# Designing a minibinder against CheW

The starting design is a 78-residue helical minibinder set against the chemotaxis protein CheW from Thermodesulfobacteriota.

Target: MSSADIMAMHQYLTFTLGDELFALDIGWVKEILDNTNITRIPRMPDFIRGVINVREKAIPVIDLRLKFGMSGTVFTTNTCIIIAEVRTEGDFILIGLLADSVQEVLELEQDRIDPPPRMGSAVDTRFLIGLGKLNERFVLILDIGRVFSNEELSTARNAGGMATENMETVVSASACP

Starting design: MPRRRRRIPRRIRRILQQLLRQVERFMRVALRNNPDSAELIESPYNIIRQMVDNGERYPISVFRGFQKFLKSQLKEAQ

The predicted pose of the binder on its target:
Amino acid sequence: MSSADIMAMHQYLTFTLGDELFALDIGWVKEILDNTNITRIPRMPDFIRGVINVREKAIPVIDLRLKFGMSGTVFTTNTCIIIAEVRTEGDFILIGLLADSVQEVLELEQDRIDPPPRMGSAVDTRFLIGLGKLNERFVLILDIGRVFSNEELSTARNAGGMATENMETVVSASACP
Amino acid sequence: MPRRRRRIPRRIRRILQQLLRQVERFMRVALRNNPDSAELIESPYNIIRQMVDNGERYPISVFRGFQKFLKSQLKEAQ
């Protein structure tokens, strides 16, 4: 492997939603958590399943299956939450992305990535960077920055903020005996 | 002192092991191109390897940060 090969290589975390294989540029990924308790937040869009507590921060959890028009995530021992950093209005927000399973880290060169299909995609092609080619299989490469509108990211940020205020209120009342 | 710890799920452990192998490939190229930085490169690598070998949870962002550092060593070796 040469220096030029390393500089040109792109790395993707692959995961499944239903029968479909997706990929996310690993540069967006902070951490992968196994299934954990998600606290629901009232009056949120269905694809915001709630929040999780990670090191005393409430991180909103997004159900990508619901966002893409699939049936909602059914939790199993394979279910994972991918913690990603997503840009919103010149800042970053941490969001958790539900995945039915994580699979592997895939290394693809740019010439192995085809443009998004014009029609027939399992998801809105605006959400895709392209199609990665693997031997006898394709992977849908998401552009996580395009999946959510600024309003949706603001709503997710508000969900995290609301949960943090609730946790701080409850913890303060309980911790001061 | 070793304790029975809850192991991270096999699929997550496999992801971390793959990232470690990718770091090792980057590290070999970086050392070939900048051998005078061996201690700066190998010391953090040894810590990460030990955590992964022990099956401990470890943030992916640490692997990404180290890979970014290794890539910077390739540029300076120019």
């Amino acid at each position: 492997m040469s220096s030029a090969d390393i500089m040109a290589m792109h790395q993707y975390l692959t995961f499944t939603l239903g029968d479909e294989l997706f990929a996310l540029d690993i540069g967006w990924v902070k951490e992968i958590l196994d299934n954990t308790n998600i606290t629901r937040i009232p009056r949120m869009p269905d694809f915001i399943r709630g929040v999780i507590n990670v090191r005393e921060k409430a991180i909103p959890v997004i159900d990508l299956r619901l966002k893409f028009g699939m049936s909602g995530t059914v939790f199993t021992t394979n279910t994972c939450i991918i913690i990603a950093e997503v840009r919103t209005e010149g800042d970053f927000i941490l969001i958790g992305l539900l995945a039915d399973s994580v699979q592997e880290v895939l290394e693809l060169e740019q010439d192995r990535i085809d443009p998004p299909p014009r029609m027939g995609s399992a998801v809105d092609t605006r959400f895709l960077i392209g199609l990665g080619k693997l031997n006898e299989r394709f992977v849908l490469i998401l552009d996580i920055g395009r999946v959510f509108s600024n309003e949706e990211l603001s709503t997710a940020r508000n969900a995290g903020g609301m949960a943090t205020e609730n946790m701080e209120t409850v913890v303060s009342a309980s911790a001061c005996p | 002192m070793p304790r029975r710890r809850r192991r991270i799920p096999r699929r997550i452990r496999r992801i971390l092991q793959q990232l470690l192998r990718q770091v090792e490939r980057f590290m070999r190229v970086a050392l070939r191109n900048n051998p005078d930085s061996a201690e700066l490169i190998e010391s953090p690598y040894n810590i990460i390897r030990q955590m992964v070998d022990n099956g401990e949870r470890y943030p992916i962002s640490v692997f990404r940060g180290f890979q970014k550092f290794l890539k910077s060593q390739l540029k300076e070796a120019q």

The binder's helix 1 lies across the target's strands, with I12, I15 and L19 covering a hydrophobic patch formed by target L13, I26, I32, L33, C80 and V105. Binder I60 and S61, in helix 3, make backbone hydrogen bonds with target K30. The far ends of both helices meet the target's N-terminal helix.

All structures, and all judgments of whether binding rises, falls or holds, are computed rather than measured. Mutations are always in the binder, and each variant is made from and compared with the working design, the best so far.

## 1. F26H

F26, in helix 1, rests against target I6. With histidine here, the predicted outcome is better binding. H26 keeps the I6 contact and adds a hydrogen bond to target E107, as binder Q22 loses its own. A polar ring may suit this border between hydrophobic and acidic surface. F26H enters the working design.

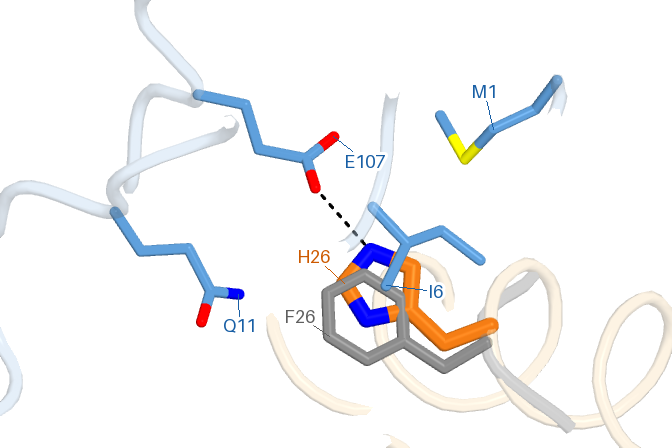
F26H near target M1, I6, Q11 and E107, with the old side chain gray, the new one orange and target residues blue. In every panel, a dashed line is a polar contact in that particular model; the text counts only contacts that most of the models share.

## 2. R11Y, I15A, R57D

In helix 1, R11 hydrogen-bonds to the backbone of target T77, N78 and T79, while I15 touches target L13, I32, E104 and V105. Loop residue R57 forms a salt bridge with target D34. The combination looks like a large loss for predicted binding.

No reliable binding arrangement emerges. Alanine probably leaves the hydrophobic patch underfilled, and aspartate could repel target D34, but their effects cannot be separated.

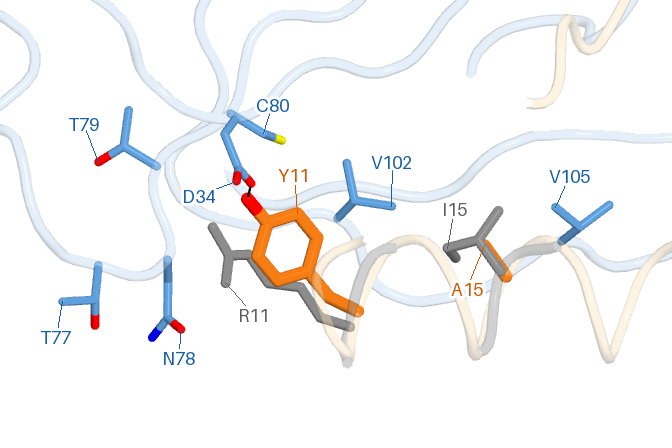
R11Y and I15A with target D34, T77 to C80, V102 and V105.

## 3. Q18R, V29G

Both sites are in helix 1. Q18 touches target E104 and hydrogen-bonds to the backbone of target V105; binder V29 touches target I6. Computed binding decreases sharply, and the binder cannot be placed with confidence. Glycine may weaken the helix, or arginine may fit poorly despite the nearby acid.

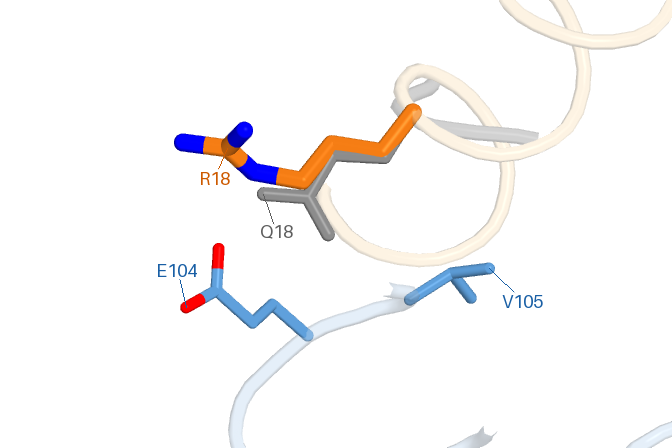
Q18R beside target E104 and V105.

## 4. L19E

L19 sits midway along helix 1, against target V105. For L19E, the model expects binding to fall steeply and finds no dependable pose. The likely cause is the cost of burying a charge against a hydrophobic surface.

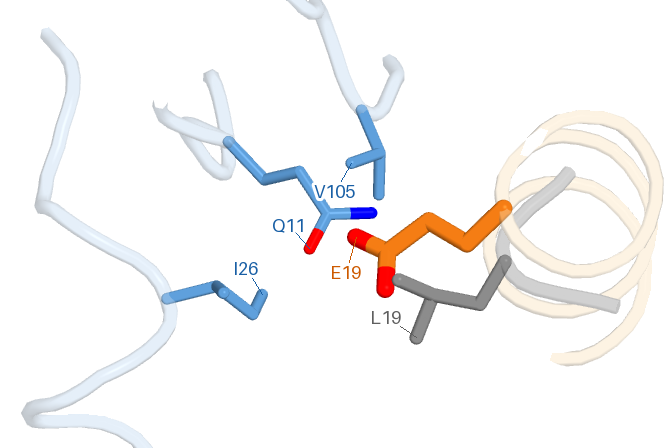
L19E laid onto the earlier design's pose, with target Q11, I26 and V105.

## 5. I8A

I8, in the loop before helix 1, has no lasting contact with the target. Per the model, I8A probably leaves affinity about the same. Alanine also stays clear of the target, which would explain the tolerance. The working design keeps I8.

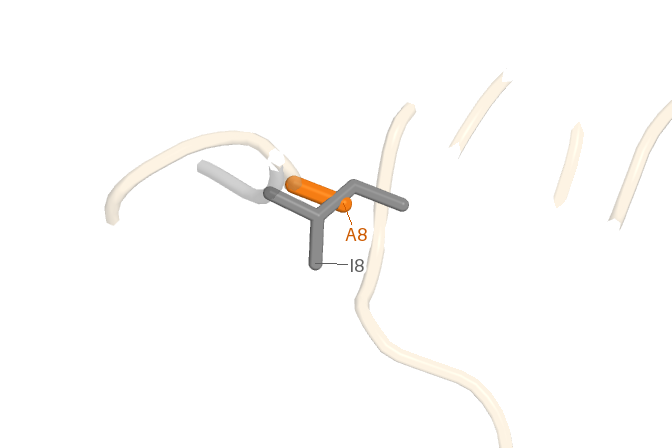
I8A, with no target residue close enough to draw.

## 6. I60F, L74A

In helix 3, I60 nestles against target I26, V29 and I32, and L74 against target S3, I6 and M7. The predicted outcome is a large decline.

F60 touches more of the target, but neighboring binder S61 loses its backbone hydrogen bond with target K30. A74 reaches only target S3. The ring may disturb the backbone pairing, while alanine gives up hydrophobic cover.

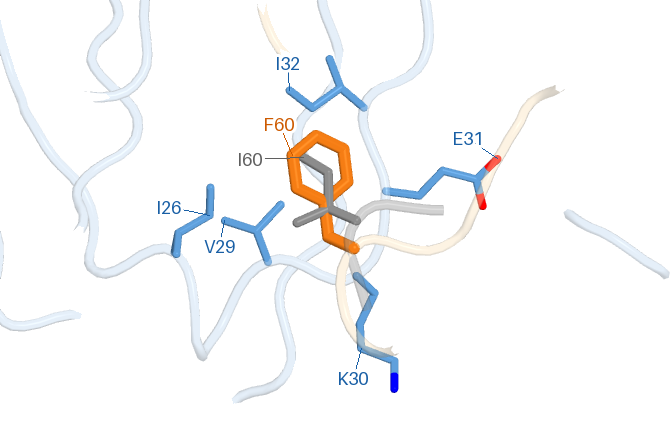
I60F among target I26, V29, K30, E31 and I32.

## 7. V29E, P59Y, S61A

Binder V29 touches target I6, loop residue P59 grazes target K30 and E31, and S61 pairs with the K30 backbone. Together these mutations register as a heavy loss for modelled binding.

Yet E29 hydrogen-bonds to target S3, Y59 hydrogen-bonds to target R55, and A61 keeps the backbone pairing. The contacts do not explain the loss.

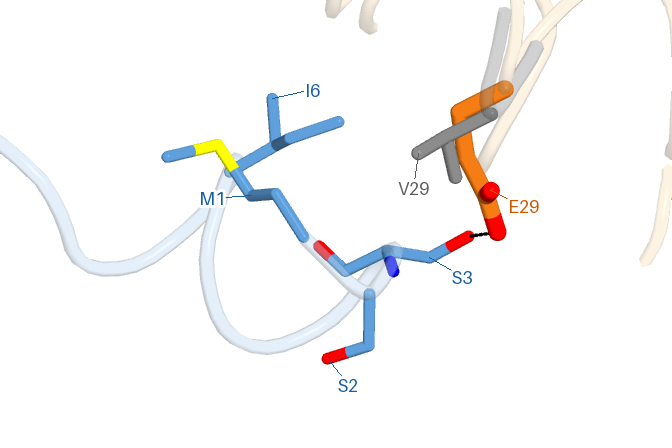
V29E beside target M1, S2, S3 and I6.

## 8. I12N, R25E, L74F

In helix 1, I12 lies against target I32, D34 and C80, and R25 forms a salt bridge with target E107. L74 meets the target's N-terminal helix. Predicted binding drops a long way, with no trustworthy pose. Asparagine on the hydrophobic patch and glutamate facing target E107 are both plausible causes, and the bulkier F74 may contribute.

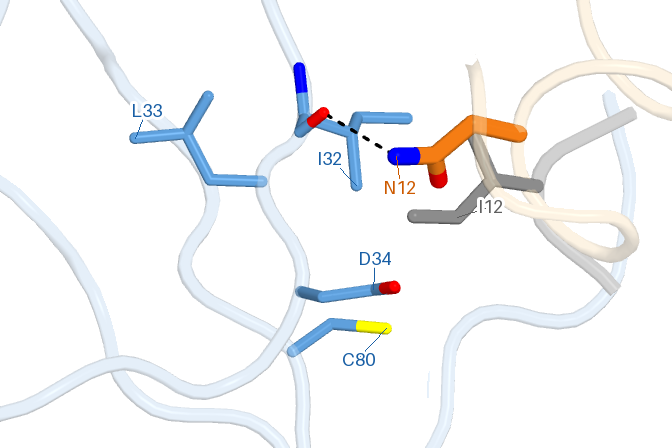
I12N with target I32, L33, D34 and C80.

## 9. R7P, Q22I, P59E

Loop residue R7 has no regular partner on the target. Q22, in helix 1, hydrogen-bonds to target Q11 and the V105 backbone, and P59 skims target K30 and E31. For this set, the model expects binding to rise.

I22 fits against target Q11, V105 and E107, plausibly extending helix 1's hydrophobic face. E59 forms a salt bridge with target R55, though it also approaches the like-charged target E31. P7 stays off the target. Credit cannot be divided, and all three are carried forward.

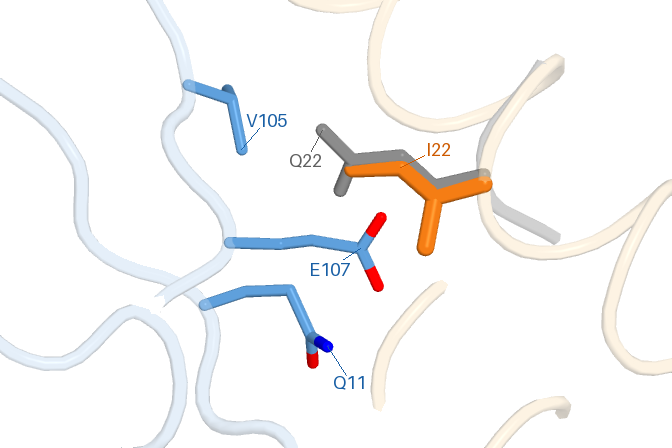
Q22I against target Q11, V105 and E107.

## 10. R57Q

In the current model, R57 only brushes target E31 and L33. R57Q probably does not alter predicted affinity much. Glutamine makes no persistent contact, suggesting that a positive charge is dispensable here. The working design keeps R57.

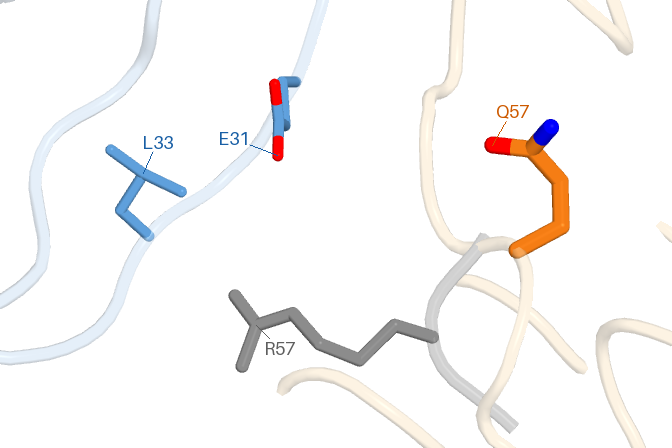
R57Q near target E31 and L33.

## 11. I15F, R25Y

I15 occupies the hydrophobic patch, and R25 pairs with target E107. The computed outcome is much weaker binding.

F15 keeps the old contacts and adds target V102, while Y25 trades the salt bridge for contact with target M1. Binder I22, S61 and K71 all lose some contact. The larger ring may shift the binder, or the missing salt bridge may matter.

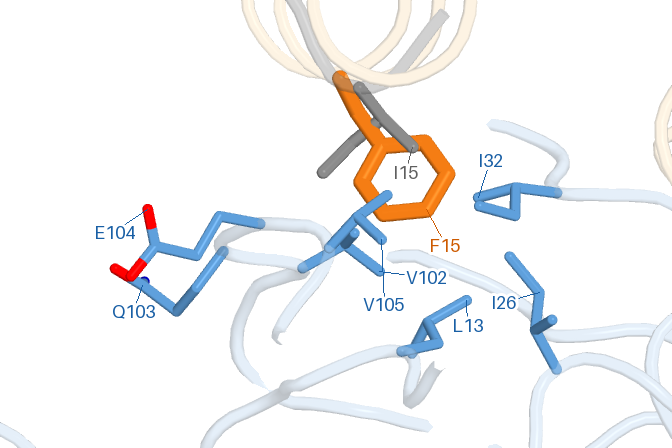
I15F with target L13, I26, I32 and V102 to V105.

## 12. Q18M, H26W, V29H

Along helix 1, Q18 hydrogen-bonds to the target V105 backbone, H26 touches target I6, and V29 touches target M1 and I6. This variant reads as a loss for predicted binding.

M18 stays against target E104 and V105 but cannot make the hydrogen bond, a possible cost. W26 gains no new partner, and H29 adds a hydrogen bond to the target M1 backbone.

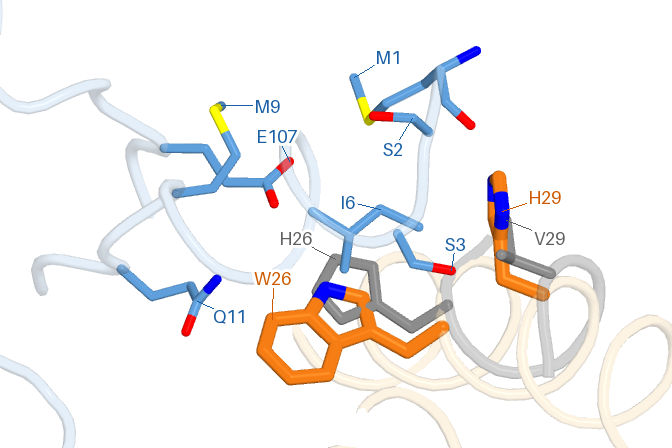
V29H and H26W with target M1 to S3, I6, M9, Q11 and E107.

## 13. V29Y, R64M

Binder V29 meets target M1 and I6, and R64, in helix 3, hydrogen-bonds to the target G27 backbone. The computed change in binding is essentially none.

Y29 adds contact with target S2 and a hydrogen bond to the M1 backbone, and M64 leans on target I26. Both sites may be tolerant, or their effects may cancel. Neither mutation is kept.

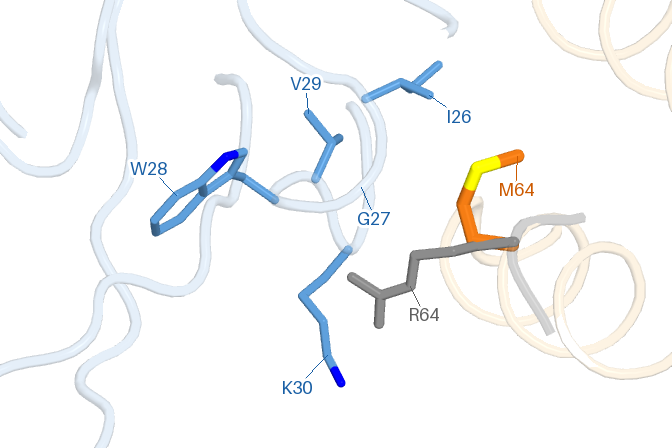
R64M beside target I26 to K30.

## 14. I15L

I15 spans target L13, I32, E104 and V105. With leucine, the model expects binding to fall. L15 picks up target V102 but loses target I32 and V105. The two side chains are equally large and similarly hydrophobic, so shape is the likely explanation, consistent with the poor showing of variants carrying A15 or F15.

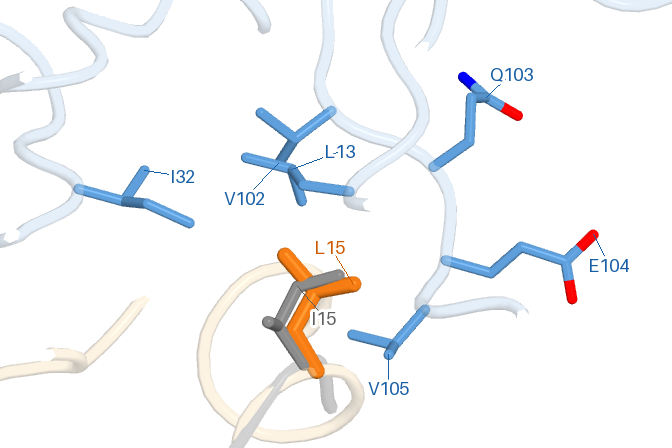
I15L with target L13, I32 and V102 to V105.

## 15. R11L, I60M

R11 now hydrogen-bonds to target N78, and I60 lies against target I26 and V29 to I32. Per the model, this pair probably lowers affinity.

L11 touches target N78 without a hydrogen bond. M60 keeps isoleucine's contacts, but binder S61 loses its backbone bond to target K30, as in the variant with F60. Isoleucine may best support that pairing, though neither replacement is tested alone.

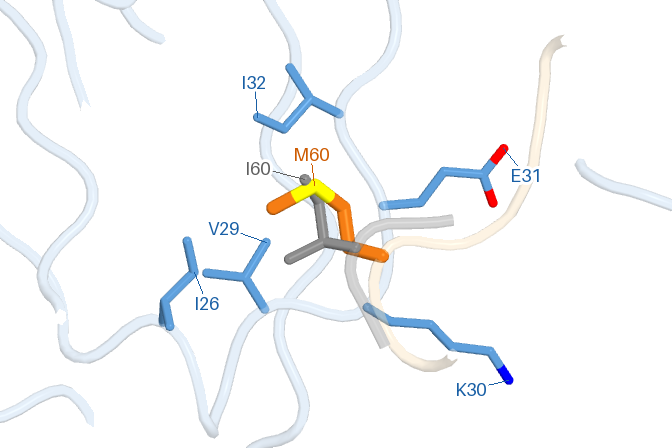
I60M among target I26, V29, K30, E31 and I32.

## 16. L19G, H26F

L19 touches target V105, and H26 touches target I6. The predicted outcome is a severe decline.

G19 hardly reaches target V105, while F26 keeps the I6 contact. Restoring phenylalanine presumably undoes the gain from variant 1, and glycine likely adds a gap and a less stable helix.

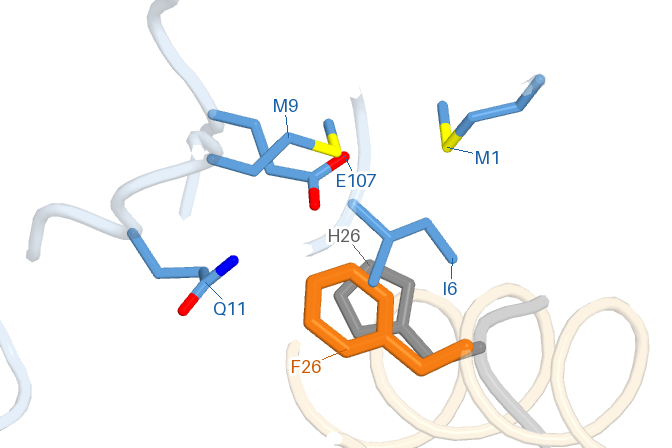
H26F near target M1, I6, M9, Q11 and E107.

## 17. R11A, Y58T

R11 hydrogen-bonds to target N78, and loop residue Y58 has no consistent target contact. The pair comes out as a gain for predicted binding.

A11 just grazes target V102, and T58 remains off the target, so the contacts offer no explanation. Alanine may stabilize helix 1, or threonine may suit the loop. Both join the working design.

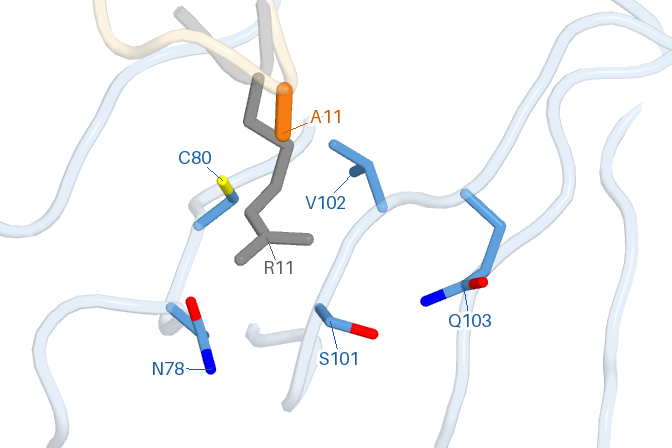
R11A near target N78, C80, S101, V102 and Q103.

## 18. P9Y, I22Y, R32V

Loop residue P9 touches target D34. In helix 1, I22 touches target Q11, V105 and E107, and R32 hydrogen-bonds to the target M1 backbone. Modelled binding decreases.

Y9 and Y22 add hydrogen bonds to target D34 and the V105 backbone, respectively, while V32 loses touch with the target. Binder I12 also loses target L33, D34 and C80, suggesting that the new rings displace valuable hydrophobic contact. The mutations are not kept.

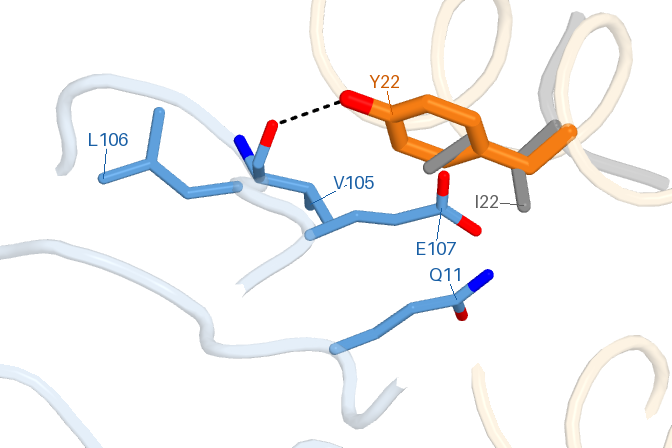
I22Y beside target Q11, V105, L106 and E107.

## The final design and what CheW favors

The best design is variant 17, which carries R7P, R11A, Q22I, F26H, Y58T and P59E. It is predicted to bind far better than the starting design, with a confidently modelled interface.

Final design: MPRRRRPIPRAIRRILQQLLRIVERHMRVALRNNPDSAELIESPYNIIRQMVDNGERTEISVFRGFQKFLKSQLKEAQ

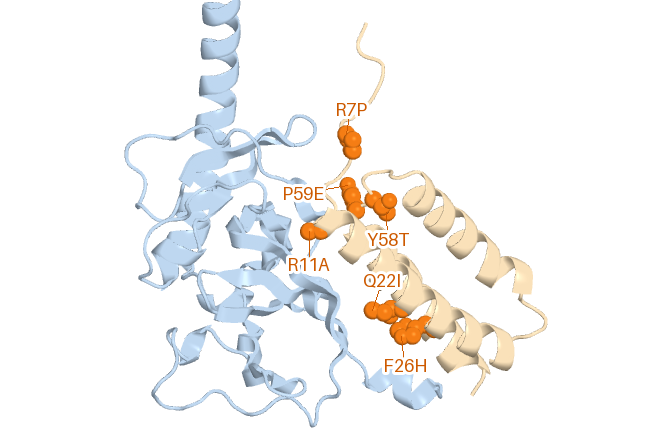
The final complex, with the target pale blue, the binder pale orange and side chains that differ from the start as orange spheres.

The predictions favor an aliphatic face on helix 1, with binder I12, I15, L19 and I22 covering target L13, I32, C80 and V105. The single mutations give the clearest evidence: position 15 prefers isoleucine to leucine, position 19 rejects glutamate, and position 26 prefers histidine to phenylalanine. In helix 3, the favored arrangement has I60 against target I26, V29 and I32, with binder positions 60 and 61 bonded to the target K30 backbone and L74 covering target I6.

Around this core, the best design places complementary polar groups: Q18 at the target V105 backbone, R25 at target E107, and E59 between target K30 and R55. Evidence for these comes only from combined mutations. Binder positions 8 and 57 tolerate alanine and glutamine, respectively.

The predictions argue against putting charge on the hydrophobic patch and, less directly, against glycine in helix 1 or bulky rings at positions 15, 22 and 60. Extra hydrogen bonds alone are a poor guide, since several variants gain them and are still predicted to bind worse.